# Shaping a nanobody against a Kribbella anti-sigma factor antagonist

Target sequence: MTEYAVADAGTTNGVHAVRLCGEVDLTNATDVREAISRIASPDAAVIVIDLTETAYLDSSGIAMLFHLAERLTQRRQTLRIVVPPNSPLRAALDLTTLPQTIPIQPTLE

Starting nanobody: QVQLVESGGGLVQAGGSLRLSCGASGTIGRILIWGWYRQASGKQRELVASIAESGATLYADSVKGRFTISRDNAKNTVYLQMNSLKPEDTAVYYCKARISYGRGSVKYWGQGTQVTVSS

Computed backbone of the complex, before any changes:
């Protein structure tokens, strides 16, 4: 039973966007990370995870983002995330150290 | 502790419309997300639509423009308006609720309601 979807959202000027939809919790966080890793281009300087359509993200999902950022840094790639300013996810993320580690932007561009 | 009950399924001709409802009863915490899923015979259950507390919605590509999810928080009820139905929409439709009782959340599923679209 799949409660998430991951989709290629295009590449422009060395930035590859991947859209994450649905719900992320401890039951699927590893699967989500692997799905993103399969889509994300190793040739892009920046990988953006677009959370605009993400309905739920708990501590497991946040930990997954930290791990993804570290792996990309080891490959000399940078992780950014898109979170709309009115998203409940923004408030949840602001309670963590994630905004100081992973740049957050309100839209893809 | 929470029961979800779907209603509104049935047999309809292609091009027709149906409206599904799902109500929650029991010890209802804060409903973070409602979802509609469907499972056709021999296939995996798939997300059709979801709606968050904020009203933000998500639709499967196969139903965009034809289906509309909405929620009535006062009644603890979610709806799925299904228009322009196709035989490919034939499935058992399940509602799901992710409900918070403080820290963490619990997922509840309904029993399912059959939707059959004849050509």
């Amino acid at each position: 039973m799949t409660e998430y979807a991951v989709a290629d959202a295009g590449t422009t000027n060395g930035v590859h966007a991947v859209r994450l939809c649905g719900e992320v919790d401890l039951t699927n966080a590893t699967d989500v990370r692997e799905a993103i890793s399969r889509i994300a281009s190793p040739d892009a300087a920046v990988i953006v995870i677009d959370l605009t359509e993400t309905a739920y993200l708990d501590s497991s999902g946040i930990a997954m983002l930290f791990h993804l950022a570290e792996r990309l840094t080891q490959r000399r790639q940078t992780l950014r995330i898109v979170v709309p300013p009115n998203s409940p996810l923004r408030a949840a993320l602001d309670l963590t150290t994630l905004p100081q580690t992973i740049p957050i932007q309100p839209t893809l561009e | 502790q929470v029961q979800l009950v779907e209603s509104g399924g049935g047999l309809v001709q292609a091009g027709g419309s149906l409206r599904l409802s799902c109500g929650a009863s029991g010890t209802i915490g804060r409903i973070l997300i409602w979802g509609w899923y469907r499972q056709a015979s021999g296939k995996q259950r798939e997300l059709v639509a979801s709606i968050a507390e904020s009203g933000a919605t998500l639709y499967a590509d196969s139903v965009k423009g034809r289906f509309t999810i909405s929620r009535d928080n006062a009644k603890n009820t979610v709806y799925l308006q299904m228009n322009s139905l196709k035989p490919e929409d034939t499935a058992v439709y399940y509602c799901k609720a992710r409900i918070s009782y403080g820290r963490g959340s619990v997922k509840y599923w309904g029993q399912g309601t059959q939707v059959t679209v004849s050509s």

The target is an anti-sigma factor antagonist from Kribbella, or possibly one domain of it. The site spans strands and loops, with acidic Glu3, Glu23, Asp25 and Glu53 alongside Ala55 and Tyr56. At the start, the nanobody's CDR3 residues Lys96, Arg98 and Lys107 form salt bridges with the first three of those acids. CDR1 lies against target Glu23, Ala55 and Tyr56, CDR2 meets Glu53, and the framework touches Met1.

Every structure and every effect on binding described here comes from computer prediction, with nothing measured. Residues are numbered sequentially along each chain, without an antibody numbering scheme, and all mutations are in the nanobody.

## CDR2 and CDR1 around Ala55 and Pro88

Problem: Ala52 in CDR2 has no consistent contact with the target. What does Ala52Ile do?

Solution: It is predicted to improve binding greatly, and the variant becomes the best design so far. Ile52 packs against target Glu53 and Ala55, probably because its larger, branched side chain spans a gap that alanine cannot. The nanobody also repositions. Its Arg30 and Leu32 now meet target Pro88, and its Leu47 meets Glu3, while its Ile33, Arg45 and Leu58 leave target Tyr56, Met1 and Glu53, respectively.

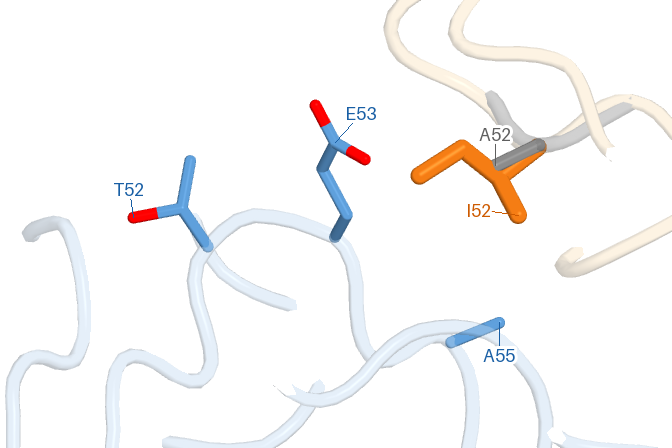
Ala52Ile, with the earlier nanobody laid onto the new pose, shows the old side chain in gray, the new one in orange and target Thr52, Glu53 and Ala55 in blue. Here and below, any dashes link polar atoms that lie close in one sampled model; the description keeps to bonds found in a majority of the models.

Problem: Leu32 in CDR1 now rests on target Pro88. How does Leu32Ile compare?

Solution: It ranks far lower, so leucine stays. Ile32 only grazes target Tyr56, and the pose changes. Nanobody Tyr37 gains a hydrogen bond to target Glu23 and two starting contacts return, but nanobody Arg30, Ile33 and Leu47 lose target Pro88, Ala55 and Glu3, respectively. Since the two side chains are isomers, the likely cause is shape: isoleucine branches closer to the backbone.

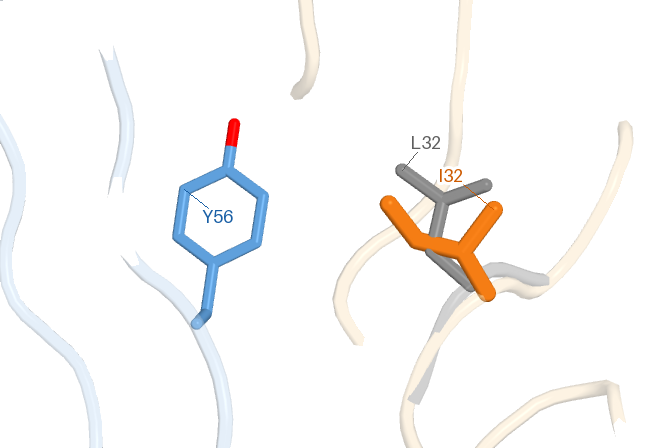
Leu32Ile is shown beside target Tyr56, with the earlier nanobody laid onto the new pose.

## CDR3 and the acidic patch

Problem: Arg98 in CDR3 forms salt bridges with target Glu23 and Asp25 and lies against Tyr56. What follows from Arg98Ile?

Solution: Predicted binding is sharply reduced, and the mutation is dropped. The variant cannot be placed on the target with confidence. Isoleucine has neither arginine's charge nor its reach, so it presumably leaves the acidic pair without a key partner.

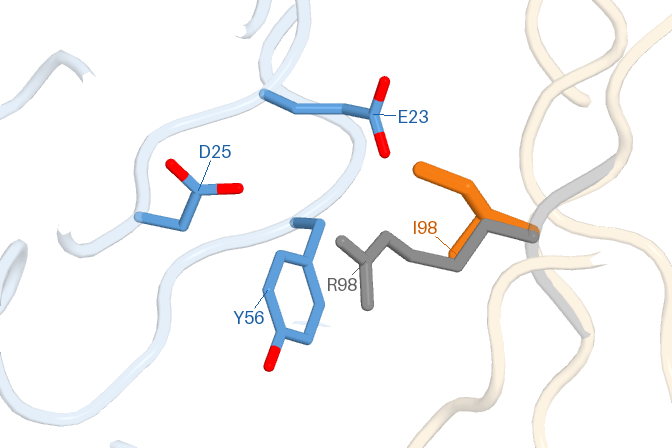
Arg98Ile is overlaid on the earlier pose, with target Glu23, Asp25 and Tyr56.

Problem: What if Arg98Glu reverses the charge facing target Glu23, Asp25 and Tyr56?

Solution: This is predicted to be strongly deleterious, and Arg98 is retained. No reliable pose emerges. A carboxylate here would be expected to repel the two acids that arginine attracts.

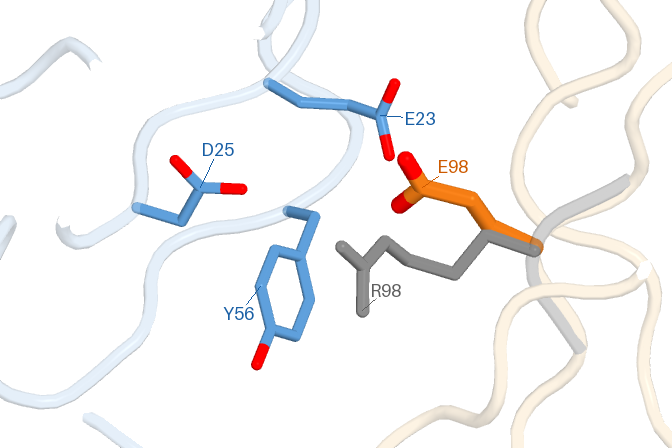
Arg98Glu is overlaid on the earlier pose, near target Glu23, Asp25 and Tyr56.

Problem: Ser105 in CDR3 makes only glancing contact with target Tyr56. What is the effect of Ser105Gly?

Solution: Predicted binding is improved, making Ala52Ile+Ser105Gly the best design so far. Gly105 touches Tyr56 just as lightly, so the contacts do not explain the gain. One possibility is that serine's hydroxyl is poorly accommodated here.

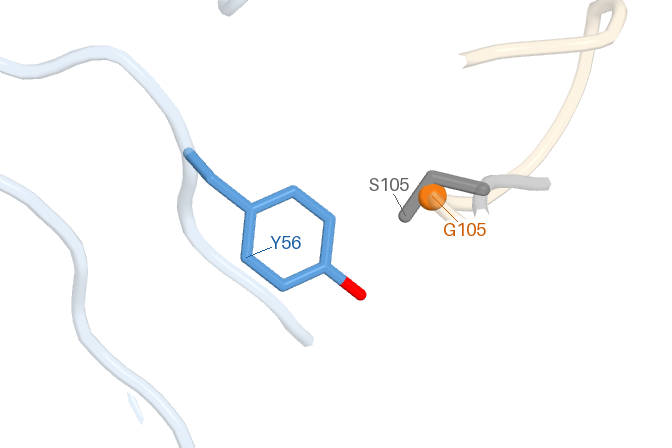
Ser105Gly is shown next to target Tyr56.

Problem: Arg103, also in CDR3, has no lasting contact with the target. How does Arg103Ile fare?

Solution: It ranks about the same and is not carried forward. Ile103 does pack against target Leu95, but this nonpolar contact may be too peripheral to matter.

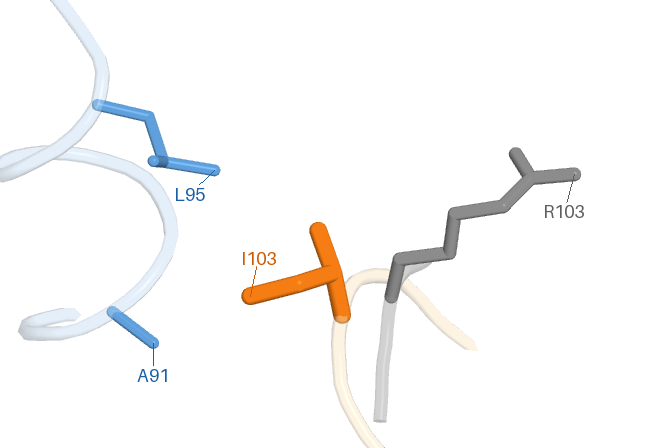
Arg103Ile is shown with target Ala91 and Leu95.

## The Ala5 strand and the surroundings of Tyr56

Problem: Leu58 in CDR2 sits against Ala5, in a strand of the target. What happens with Leu58Asn?

Solution: The mutation is predicted to impair binding severely and is set aside. Asn58 scarcely reaches Ala5. Its compact, polar side chain probably offers too little hydrocarbon surface to pack against the strand.

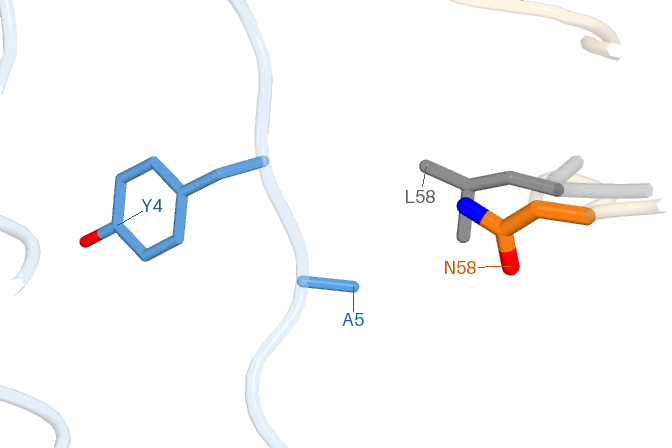
Leu58Asn is shown beside target Tyr4 and Ala5.

Problem: Arg98Trp puts an aromatic side chain where arginine pairs with target Glu23 and Asp25 and leans on Tyr56. How does it rank?

Solution: It ranks far below the best design so far, and arginine stays. The prediction settles on no dependable arrangement. Tryptophan can in principle pack against tyrosine, but that seems no substitute for two salt bridges.

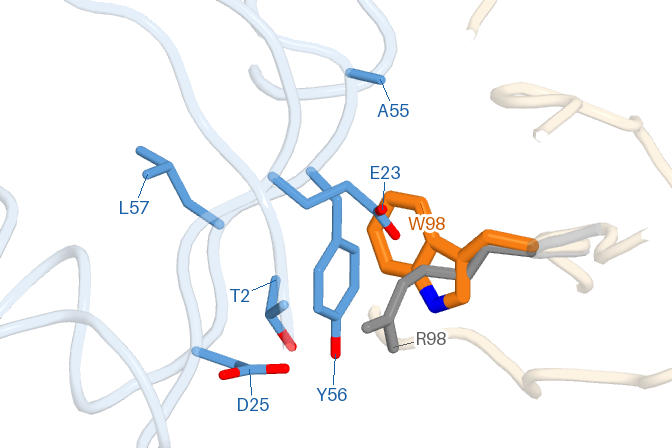
Arg98Trp is overlaid on the earlier pose, among target residues including Glu23, Asp25 and Tyr56.

Problem: Gly105 just brushes target Tyr56. What does adding a methyl group through Gly105Ala do?

Solution: Predicted binding is essentially unchanged, and glycine is kept. Ala105 packs against Tyr56 without an evident benefit. Because alanine does about as well, the earlier gain may owe more to removing serine's hydroxyl than to glycine's special flexibility.

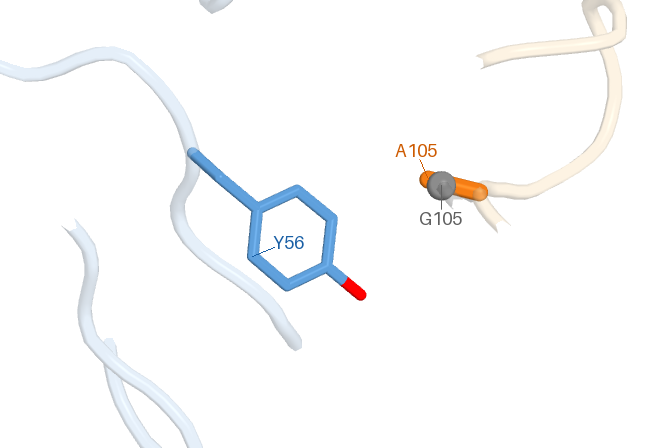
Gly105Ala is shown next to target Tyr56.

## The CDR1 face

Problem: Leu32 still rests on target Pro88. How does Leu32Ile fare now that Gly105 is present?

Solution: Again it is predicted to be strongly deleterious, and Leu32 remains. Ile32 lies against target Tyr56 instead of Pro88, and the nanobody shifts. Its Gly105 gains a backbone hydrogen bond to Tyr56, and its Lys107 gains salt bridges to target Glu3 and Asp25. However, its Arg30 leaves Pro88, and its Ile52 and Ala56 leave target Glu53. Both Leu32Ile variants give up Pro88, suggesting that the pose with this packing is worth more than the added polar contacts.

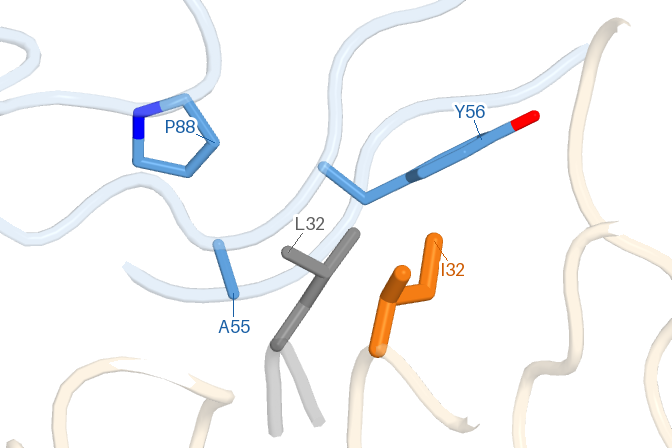
Leu32Ile is shown with target Ala55, Tyr56 and Pro88.

Problem: Ile33 in CDR1 packs against target Glu23 and Ala55. What is the result of Ile33Met?

Solution: Predicted binding is greatly reduced, so isoleucine is retained. Met33 touches the same two residues, which leaves the drop unexplained by contacts alone. A compact, branched side chain may fit here more snugly than flexible methionine.

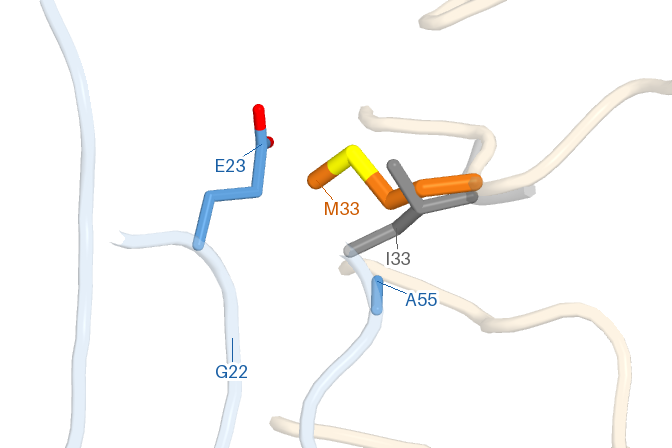
Ile33Met is shown against target Gly22, Glu23 and Ala55.

Problem: Arg30 in CDR1 hydrogen-bonds to the backbone of target Asn86 and lies along Pro88. What does Arg30Ile change?

Solution: The variant ranks lower and is not kept. Ile30 makes no persistent contact with the target. Its side chain cannot donate a hydrogen bond and is probably too short to reach this target loop.

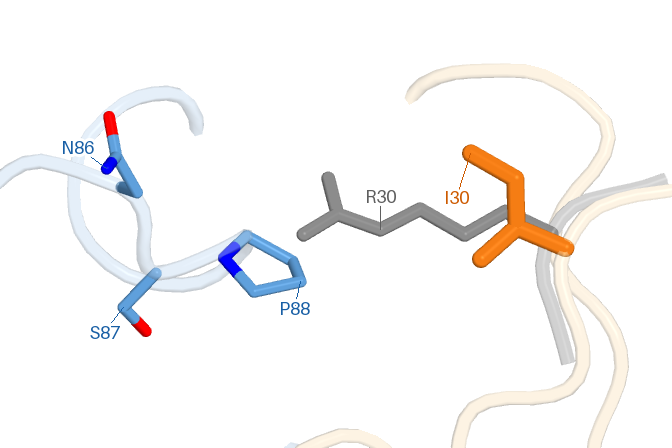
Arg30Ile is shown near target Asn86, Ser87 and Pro88.

Problem: Ile33Tyr places a ring where isoleucine meets target Glu23 and Ala55. What is the prediction?

Solution: It is predicted to impair binding greatly, and Ile33 stays. The variant's placement is too uncertain to assign contacts. Together with the methionine result, this suggests a closely fitted space that suits neither a longer nor a bulkier side chain.

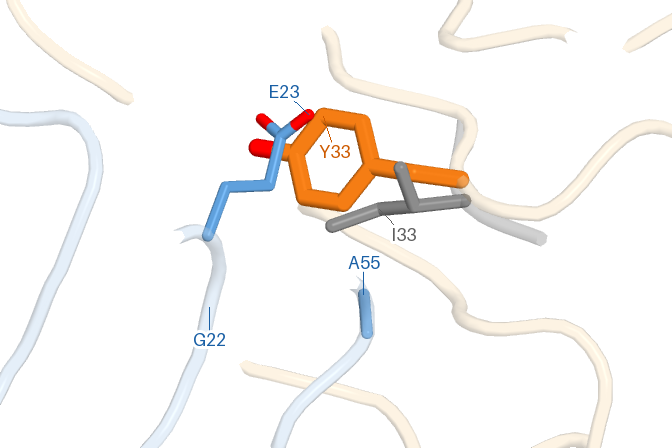
Ile33Tyr is shown with target Gly22, Glu23 and Ala55.

## CDR2 and CDR3 along Cys21 to Asp25 and Glu53 to Tyr56

Problem: Leu58 contacts target Ala5. How does Leu58Arg compare?

Solution: It is predicted to be beneficial, and Ala52Ile+Leu58Arg+Ser105Gly becomes the best design so far. Arg58 packs against Cys21 in a target strand, and nanobody Gly105 gains a backbone hydrogen bond to target Tyr56. No salt bridge appears for Arg58, so its long aliphatic stem, which asparagine lacks, may matter more than its charge.

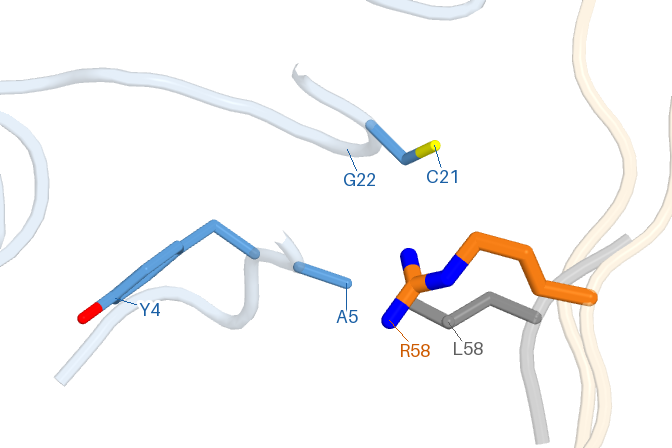
Leu58Arg is shown beside target Tyr4, Ala5, Cys21 and Gly22.

Problem: Arg98 now packs against target Glu23 as well as Tyr56, while keeping its salt bridges to Glu23 and Asp25. What does Arg98Trp do in this setting?

Solution: Predicted binding is once more sharply reduced, and the mutation is discarded. No trustworthy pose is found. The extra positive charge at nanobody position 58 apparently cannot replace one placed directly at the acidic pair.

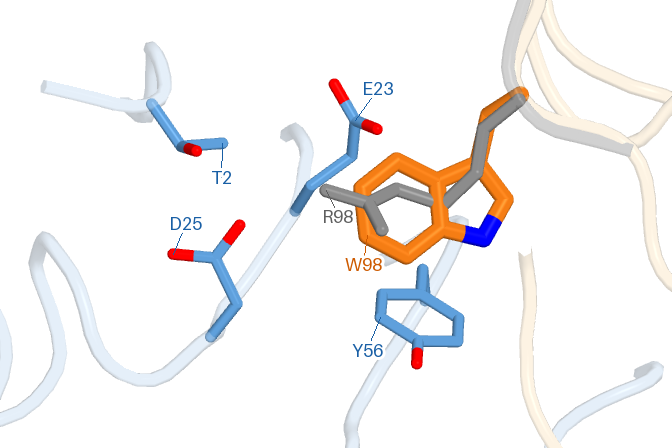
Arg98Trp is overlaid on the earlier pose, with target Thr2, Glu23, Asp25 and Tyr56.

Problem: Nanobody Ile52 touches both Glu53 and Ala55 of the target. What comes of Ile52Leu?

Solution: This variant ranks lower, so isoleucine stays. Leu52 keeps Glu53 but loses Ala55, and nanobody Arg98 loses its packing against target Glu23. Branching next to the backbone probably lets isoleucine cover both partners, which neither leucine nor alanine does.

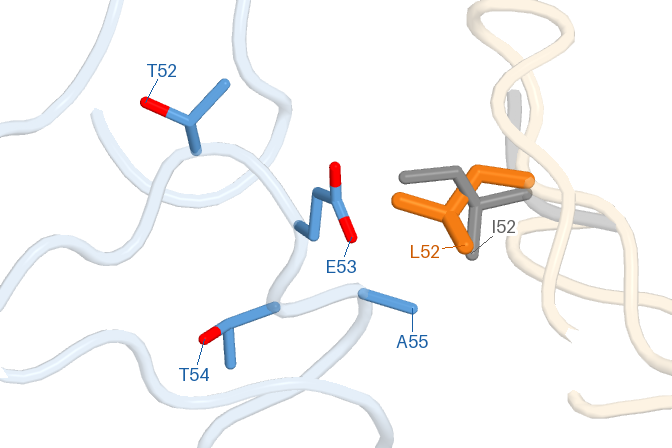
Ile52Leu is shown along target Thr52, Glu53, Thr54 and Ala55.

Problem: Arg98Thr puts a small polar residue where arginine engages target Glu23, Asp25 and Tyr56. How does it fare?

Solution: It is predicted to be highly deleterious, and Arg98 is kept. The complex cannot be modelled with confidence. Threonine can form hydrogen bonds, but it is uncharged and likely too short to bridge the two acids.

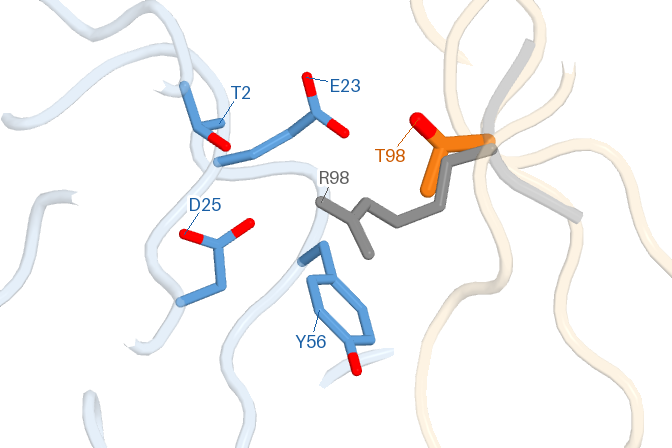
Arg98Thr is overlaid on the earlier pose, near target Thr2, Glu23, Asp25 and Tyr56.

## The whole interface

The best design overall is Ala52Ile+Leu58Arg+Ser105Gly. It ranks far higher than the starting nanobody, and its interface is predicted with confidence.

Final nanobody: QVQLVESGGGLVQAGGSLRLSCGASGTIGRILIWGWYRQASGKQRELVASIIESGATRYADSVKGRFTISRDNAKNTVYLQMNSLKPEDTAVYYCKARISYGRGGVKYWGQGTQVTVSS

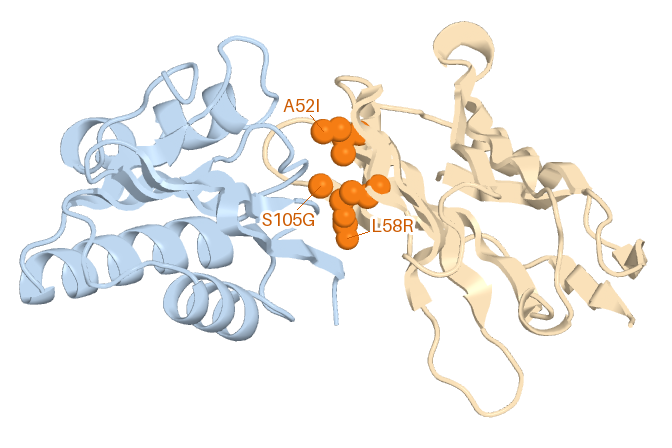
The whole complex shows the target in pale blue and the nanobody in pale orange, with the side chains that differ from the start as orange spheres.

The predictions favor a positively charged anchor surrounded by closely fitted packing. The anchor is nanobody Arg98, which bridges target Glu23 and Asp25 and lies against Tyr56, with nanobody Lys96 adding a salt bridge to Glu23. Around it, the preferred side chains are leucine at 32 against target Tyr56 and Pro88, isoleucine at 33 against Glu23 and Ala55, and isoleucine at 52 against Glu53 and Ala55.

Long side chains are favored at nanobody positions 30 and 58, where arginines reach target Pro88 and Cys21. Glycine or alanine suits position 105, beside target Tyr56, while position 103 accepts either arginine or isoleucine. Nanobody Tyr37 and Leu47 also contact target Glu3, Ala56 contacts target Glu53, and Lys107 hydrogen-bonds to target Thr2, though no variant tests these positions or Lys96.

The predictions argue against replacing Arg98 with a neutral or acidic residue, enlarging Ile33, or using isoleucine at 30 or asparagine at 58. They also argue against treating leucine and isoleucine as interchangeable: at nanobody positions 32 and 52, moving a single branch is enough to reduce predicted binding.